Researcher: The target is a type II toxin-antitoxin system MqsR family toxin from Bacillales, possibly a single domain.

Target: MNLHQNKDVVLWKIILSVILQGRDQVRNASKDEINHFLKRFRKYMHKPHNFRFVRREFDFTMLGLTLVQAKSIVSTLKYTDYYKGPSPDHNGDGTDIWVFGKLIDGEMAYIKLKISNDGLCKCLSFKPAEKPMLLPYKK

Starting 68-residue minibinder: SYRERIRRLLKRMLRAMADPDATDEEVAAAVREVQREVSPDDARALQRQAERDKGNRAMMRELLAELQ

Backbone model:
Amino acid sequence: MNLHQNKDVVLWKIILSVILQGRDQVRNASKDEINHFLKRFRKYMHKPHNFRFVRREFDFTMLGLTLVQAKSIVSTLKYTDYYKGPSPDHNGDGTDIWVFGKLIDGEMAYIKLKISNDGLCKCLSFKPAEKPMLLPYKK
Amino acid sequence: SYRERIRRLLKRMLRAMADPDATDEEVAAAVREVQREVSPDDARALQRQAERDKGNRAMMRELLAELQ
């Protein structure tokens, strides 16, 4: 096996590794893709015991919200609240993460959602935004 | 999930590139399916390597085995 073939295999392994790992999302999801996710999320989140706040420090209490109020806000998200995604969950099962921004009494909330492989709806973050959020579909 | 989806597409691409019965059109289509999921820079890098190693079936089988 010559050195050119070894270099080509190394280059292939690098390209495949980069692709497998994924990059930060470069494009915005379309309105239809966002609406499809939100409809699925709402449908599944209303099944018994099928919605969880994960990473648990109750970040939404920093926004003055109860758990019931925070869940209600999640159920009312629209495509105009979209910020980022779908993006792979690097710390979990690899299912897609979607990020939304919602203005609540003058304060922007950062809301991170996913549907796990088993169909469980998870809110991974619901907290005051640490940086300004420019929402692609909000005028 | 992205990782499951992209791994499936990469395996399909490598299988097509390793298949002596696959047409150039079938290989190109499999490559394009991966390219739709990645950045323009990564899509160009993939295109270049696929063209460079066109027909090297043993290499594609080795890469496929490692991906599994």

How does it sit?

Modeller: Its four helices lie against the target helix spanning D8 to L20. Binder M13, M17, L46 and M60 surround target W12, while I6 and L10 meet target I19 and L20. All structures and outcomes here are computed, with nothing measured experimentally.

Researcher: True or false: M59L, in helix 4, weakens binding.

Modeller: False; predicted binding barely shifts. Methionine touches target D8 and V9, and leucine keeps only V9, so that D8 contact seems dispensable. The start remains the template.

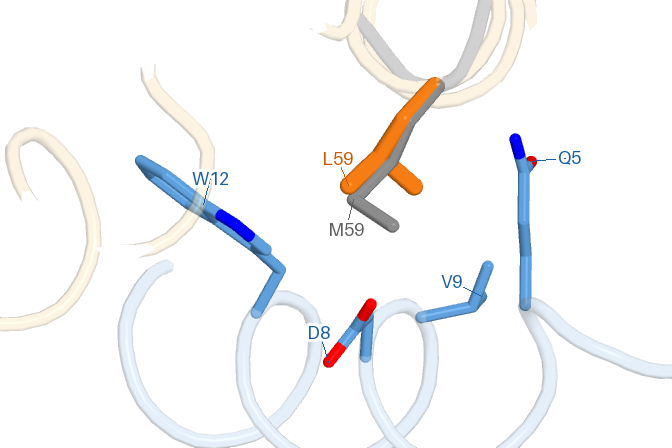
M59L beside target D8, V9 and W12, with old side chains gray, new ones orange and target residues blue. Here and below, any dashes link polar atoms that lie close in one sampled model; the description keeps to bonds found in a majority of the models.

Researcher: Is the S1Q, S39R, D42L variant tighter or looser than the template?

Modeller: Neither; predicted affinity is about level. In helix 3, leucine packs against target V18, which aspartate only grazes. Loop residue 39 swaps a faint touch on target V26 for one on V18, and residue 1 stays free. None is kept.

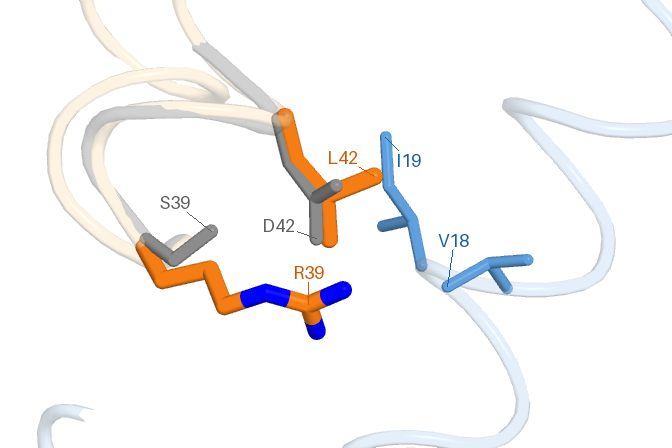
D42L and S39R near target V18 and I19.

Researcher: Do Y2K, L10M and A45G make a weaker binder?

Modeller: Yes, in the prediction, and no reliable pose emerges. In the template, Y2 hydrogen-bonds to target I19's backbone, L10 meets L16, I19 and L20, and helix 3's A45 rests on I15. Lost packing or a floppier helix could be responsible.

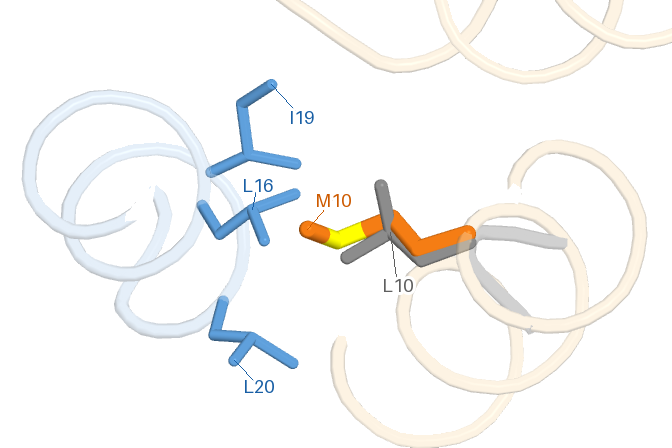
L10M with target L16, I19 and L20.

Researcher: With L46F, is binding tightened or loosened?

Modeller: Loosened, by the look of the model, which cannot place the binder confidently. Helix 3's leucine sits against target W12, and a rigid ring probably overfills that space.

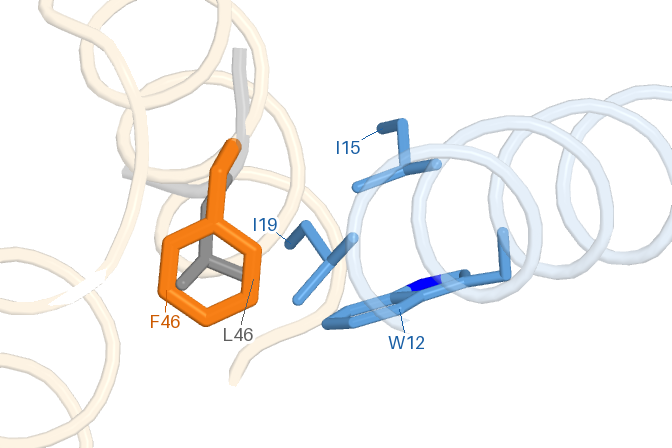
L46F with target W12, I15 and I19.

Researcher: True or false: R7F, L63F and E66R weaken binding.

Modeller: True, as computed, and the pose becomes uncertain. Template R7 lies on target L20, and L63 on W12 and L16. E66 pairs with target K13, so arginine could turn attraction into repulsion, though the rings may also contribute.

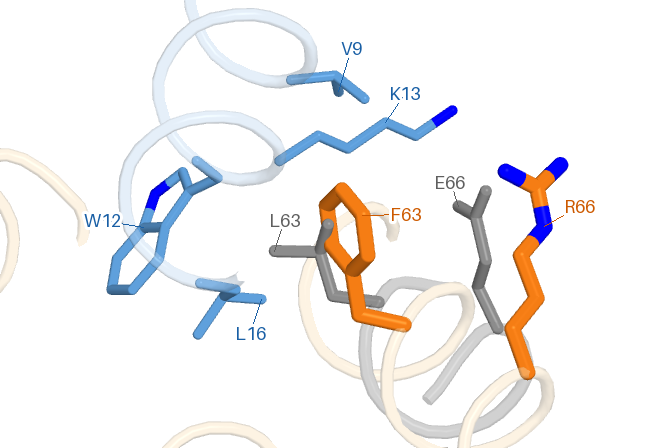
L63F and E66R near target W12, K13 and L16.

Researcher: Is the I6Y, L46F, Q49R variant tighter or looser?

Modeller: Looser in the model, with no dependable pose. Larger residues replace I6, on target I19 and L20, and Q49, on L11, W12 and I15. L46F is unfavorable alone, so the other two cannot be judged.

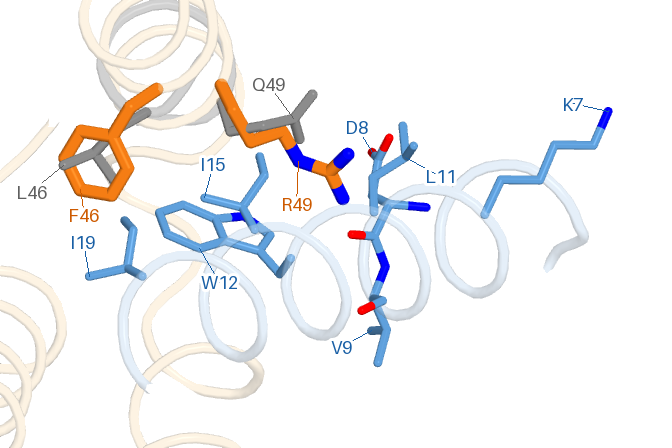
Q49R and L46F near target L11, W12 and I15.

Researcher: Do E4R, V34L and V38Y make it weaker?

Modeller: Yes, weaker is the prediction, without a settled pose. E4 has no steady contact, but V34 in helix 2 and V38 in the following loop both touch target I19. Enlarging them may crowd it.

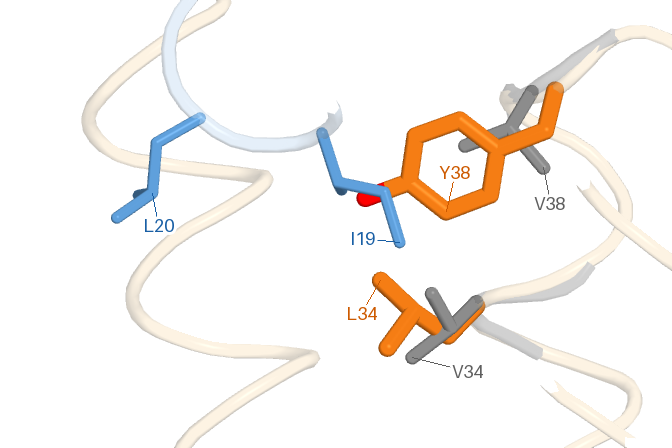
V38Y and V34L near target I19 and L20.

Researcher: With Q49G, D53M and M59L, is binding tightened or loosened?

Modeller: Tightened, according to the model, and this becomes the template. In helix 3, D53 hydrogen-bonds to target W12 but sits near the like-charged D8. Methionine removes that repulsion and packs along D8, V9 and W12. Glycine gives up most of Q49's contacts, and the pose shifts: binder L46 gains target I19, A50 gains W12, and L63 moves from W12 and L16 to K13. M59L alone changes little, so the helix 3 edits probably matter more.

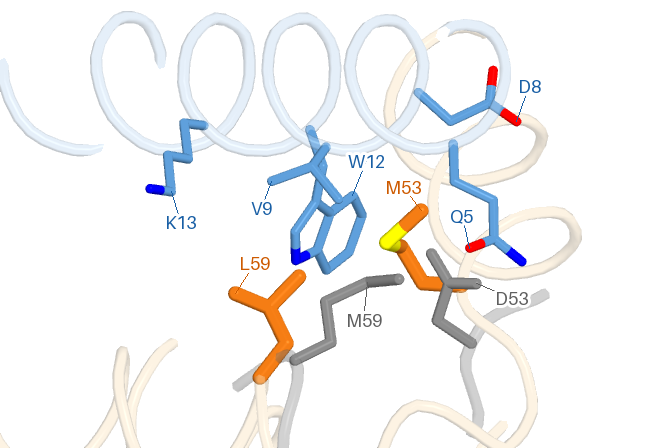
D53M and M59L with target D8, V9 and W12.

Researcher: True or false: E37H, D42I and M60I weaken binding.

Modeller: True in the prediction, which leaves the placement unclear. Template D42 now touches target I15 and forms a salt bridge with R23, M60 lies on W12, and E37 is free. Branched isoleucine may fit poorly at either contact.

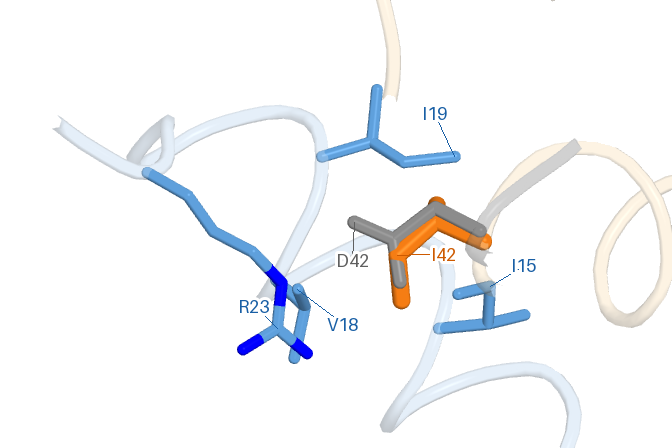
D42I near target I15, V18 and R23.

Researcher: Is D42V alone tighter or looser than the template?

Modeller: Tighter, as modelled, and it is carried forward. Valine gives up the R23 salt bridge but nestles among target V18, I19, D24 and Q25, while binder S39 gains a hydrogen bond to D24's backbone. Compact nonpolar packing seems worth more than the charge pair. Leucine and isoleucine bring no gain in their rounds, perhaps through size, perhaps through their accompanying edits or, for leucine, the earlier pose.

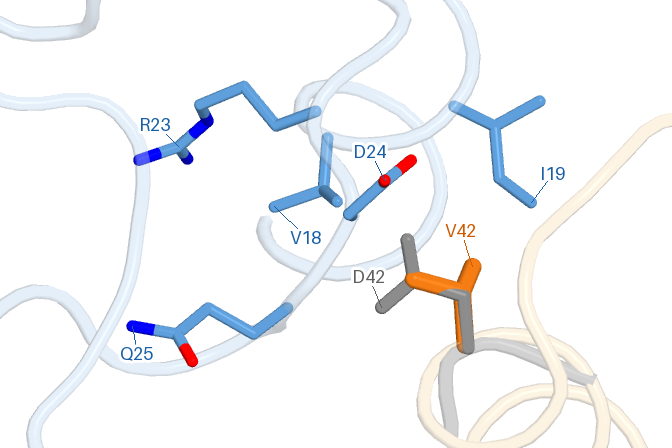
D42V among target V18, I19, D24 and Q25.

Researcher: Do I6Q, R7W and L10V, all in helix 1, make a weaker binder?

Modeller: No, a stronger one is predicted, and all three stay. R7 has no steady contact in this template, whereas tryptophan hydrogen-bonds to target L20's backbone and packs against L20, K131 and P132, plausibly driving the gain. V10 retains I19 and L20, while Q6 only brushes the target. Binder Y2 loses its contacts, but L14 reaches target L16 and R3 bonds to Q21's backbone.

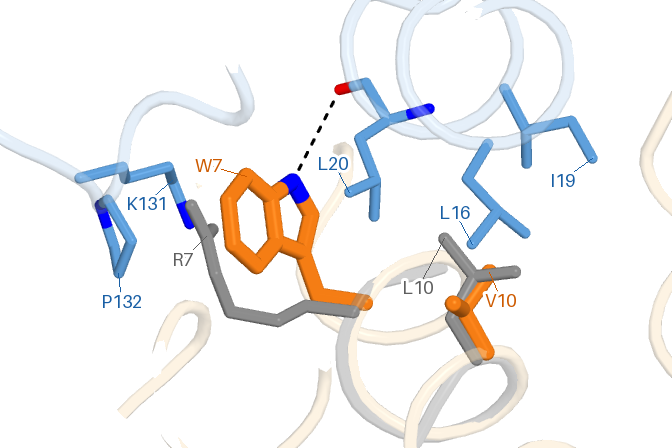
L10V and R7W with target I19, L20, K131 and P132.

Researcher: With R3E, D21G and E62K, is binding tightened or loosened?

Modeller: Tightened, going by the prediction, giving a new template. The contacts don't explain it: residue 3 loses its bond to target Q21, binder loop residue 21 remains off the interface, and helix 4's K62 merely skims target K139.

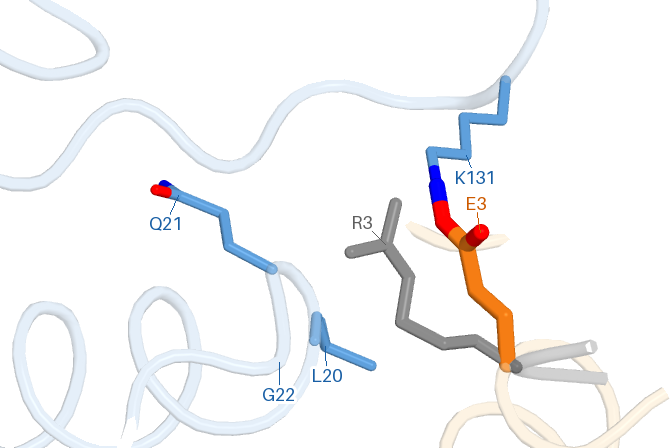
R3E near target Q21 and K131.

Researcher: True or false: Q6I, W7R and R44E weaken binding.

Modeller: True; predicted binding is far weaker. Isoleucine packs against target I19, and residue 44 stays clear. Arginine keeps L20 but loses tryptophan's hydrogen bond and wider packing, and puts positive charge near target K131. That supports W7's importance without isolating it.

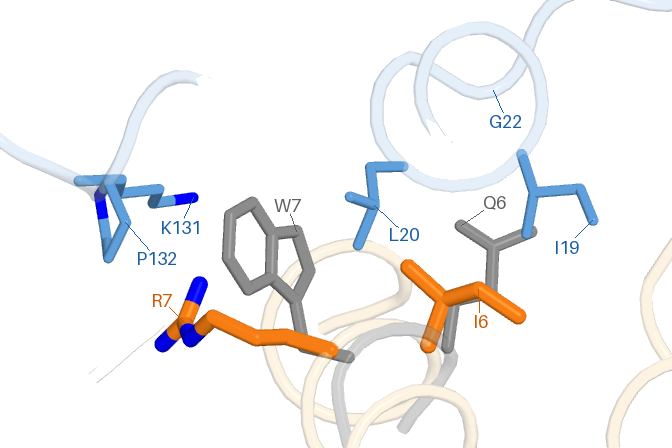
W7R and Q6I near target I19, L20 and K131.

Researcher: Is the A45F, G49Y, L63W variant tighter or looser?

Modeller: Far looser, as computed, with no trustworthy pose. Template A45 meets target I15 and V26, G49 grazes W12 and I15, and L63 lies on K13. Large rings probably cannot all fit so close to the target.

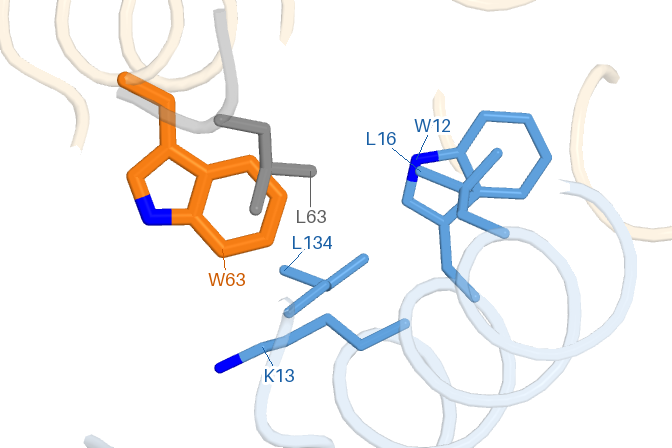
L63W near target W12, K13 and L16.

Researcher: Do Q6Y, V42H and K62E make it weaker?

Modeller: Yes, much weaker in the model. Tyrosine, like glutamine, makes only glancing contact, and residue 62 leaves target K139. Histidine gains target I15 and a bond to D24's backbone but loses I19 and Q25. Binder S39 also loses D24, and L14 loses L16, suggesting that the bulkier residue 42 disturbs the fit.

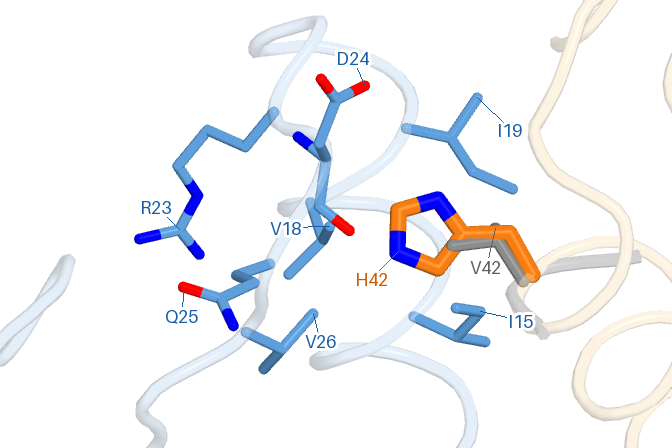
V42H with target I15, V18, I19 and D24.

Researcher: With V38I, A50E and Q68N, is binding tightened or loosened?

Modeller: Greatly loosened, the prediction suggests, and the pose is unresolved. Template V38 touches target I19, A50 meets W12, and terminal Q68 hardly reaches P132. Burying glutamate against W12 is a plausible cost, as is crowding I19.

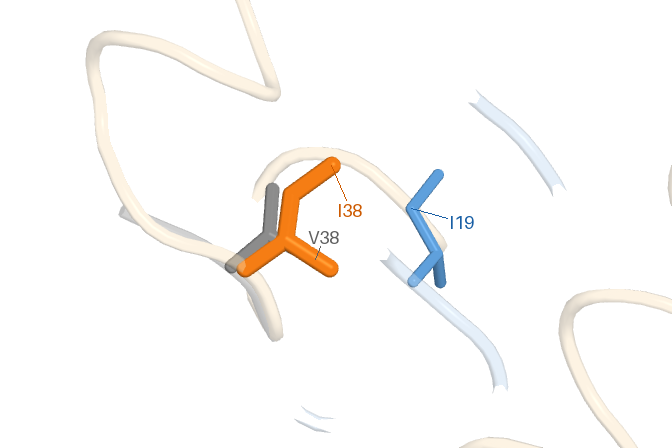
V38I beside target I19.

Researcher: Which design is best overall?

Modeller: The round 12 template, with far better predicted binding than the start and a confidently modelled interface. It carries R3E, I6Q, R7W, L10V, D21G, D42V, Q49G, D53M, M59L and E62K.

Its sequence: SYEERQWRLVKRMLRAMADPGATDEEVAAAVREVQREVSPDVARALQRGAERMKGNRALMRKLLAELQ

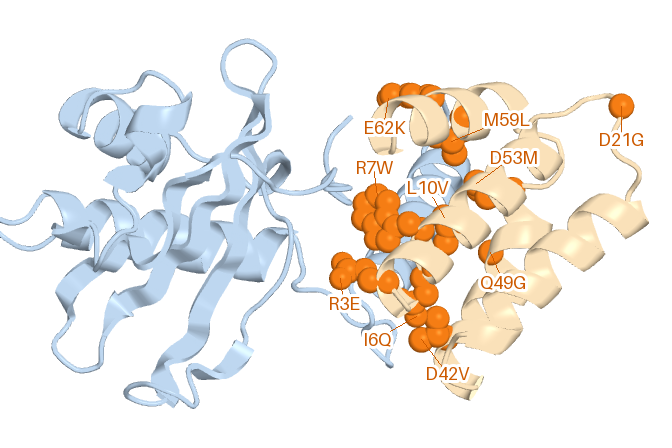
The whole final complex, target pale blue and binder pale orange, with side chains that differ from the start as orange spheres.

Researcher: What does this target want from a binder?

Modeller: The predictions favor close nonpolar packing along its helix. Binder M13, L14, M17, L46, A50 and M60 enclose target W12, with uncharged M53 extending to D8 and V9. Compact valines at 34, 38 and 42 gather around target I19, and S39 bonds to D24's backbone. Tryptophan at 7 bridges target L20, K131 and P132, offering both a broad ring and a hydrogen-bond donor.

They favor small residues at binder 45, 49 and 50, and disfavor phenylalanine at 46. Also avoid rings at 42 or 63 and like charges facing target D8 or K131, though those cautions rest on combined edits.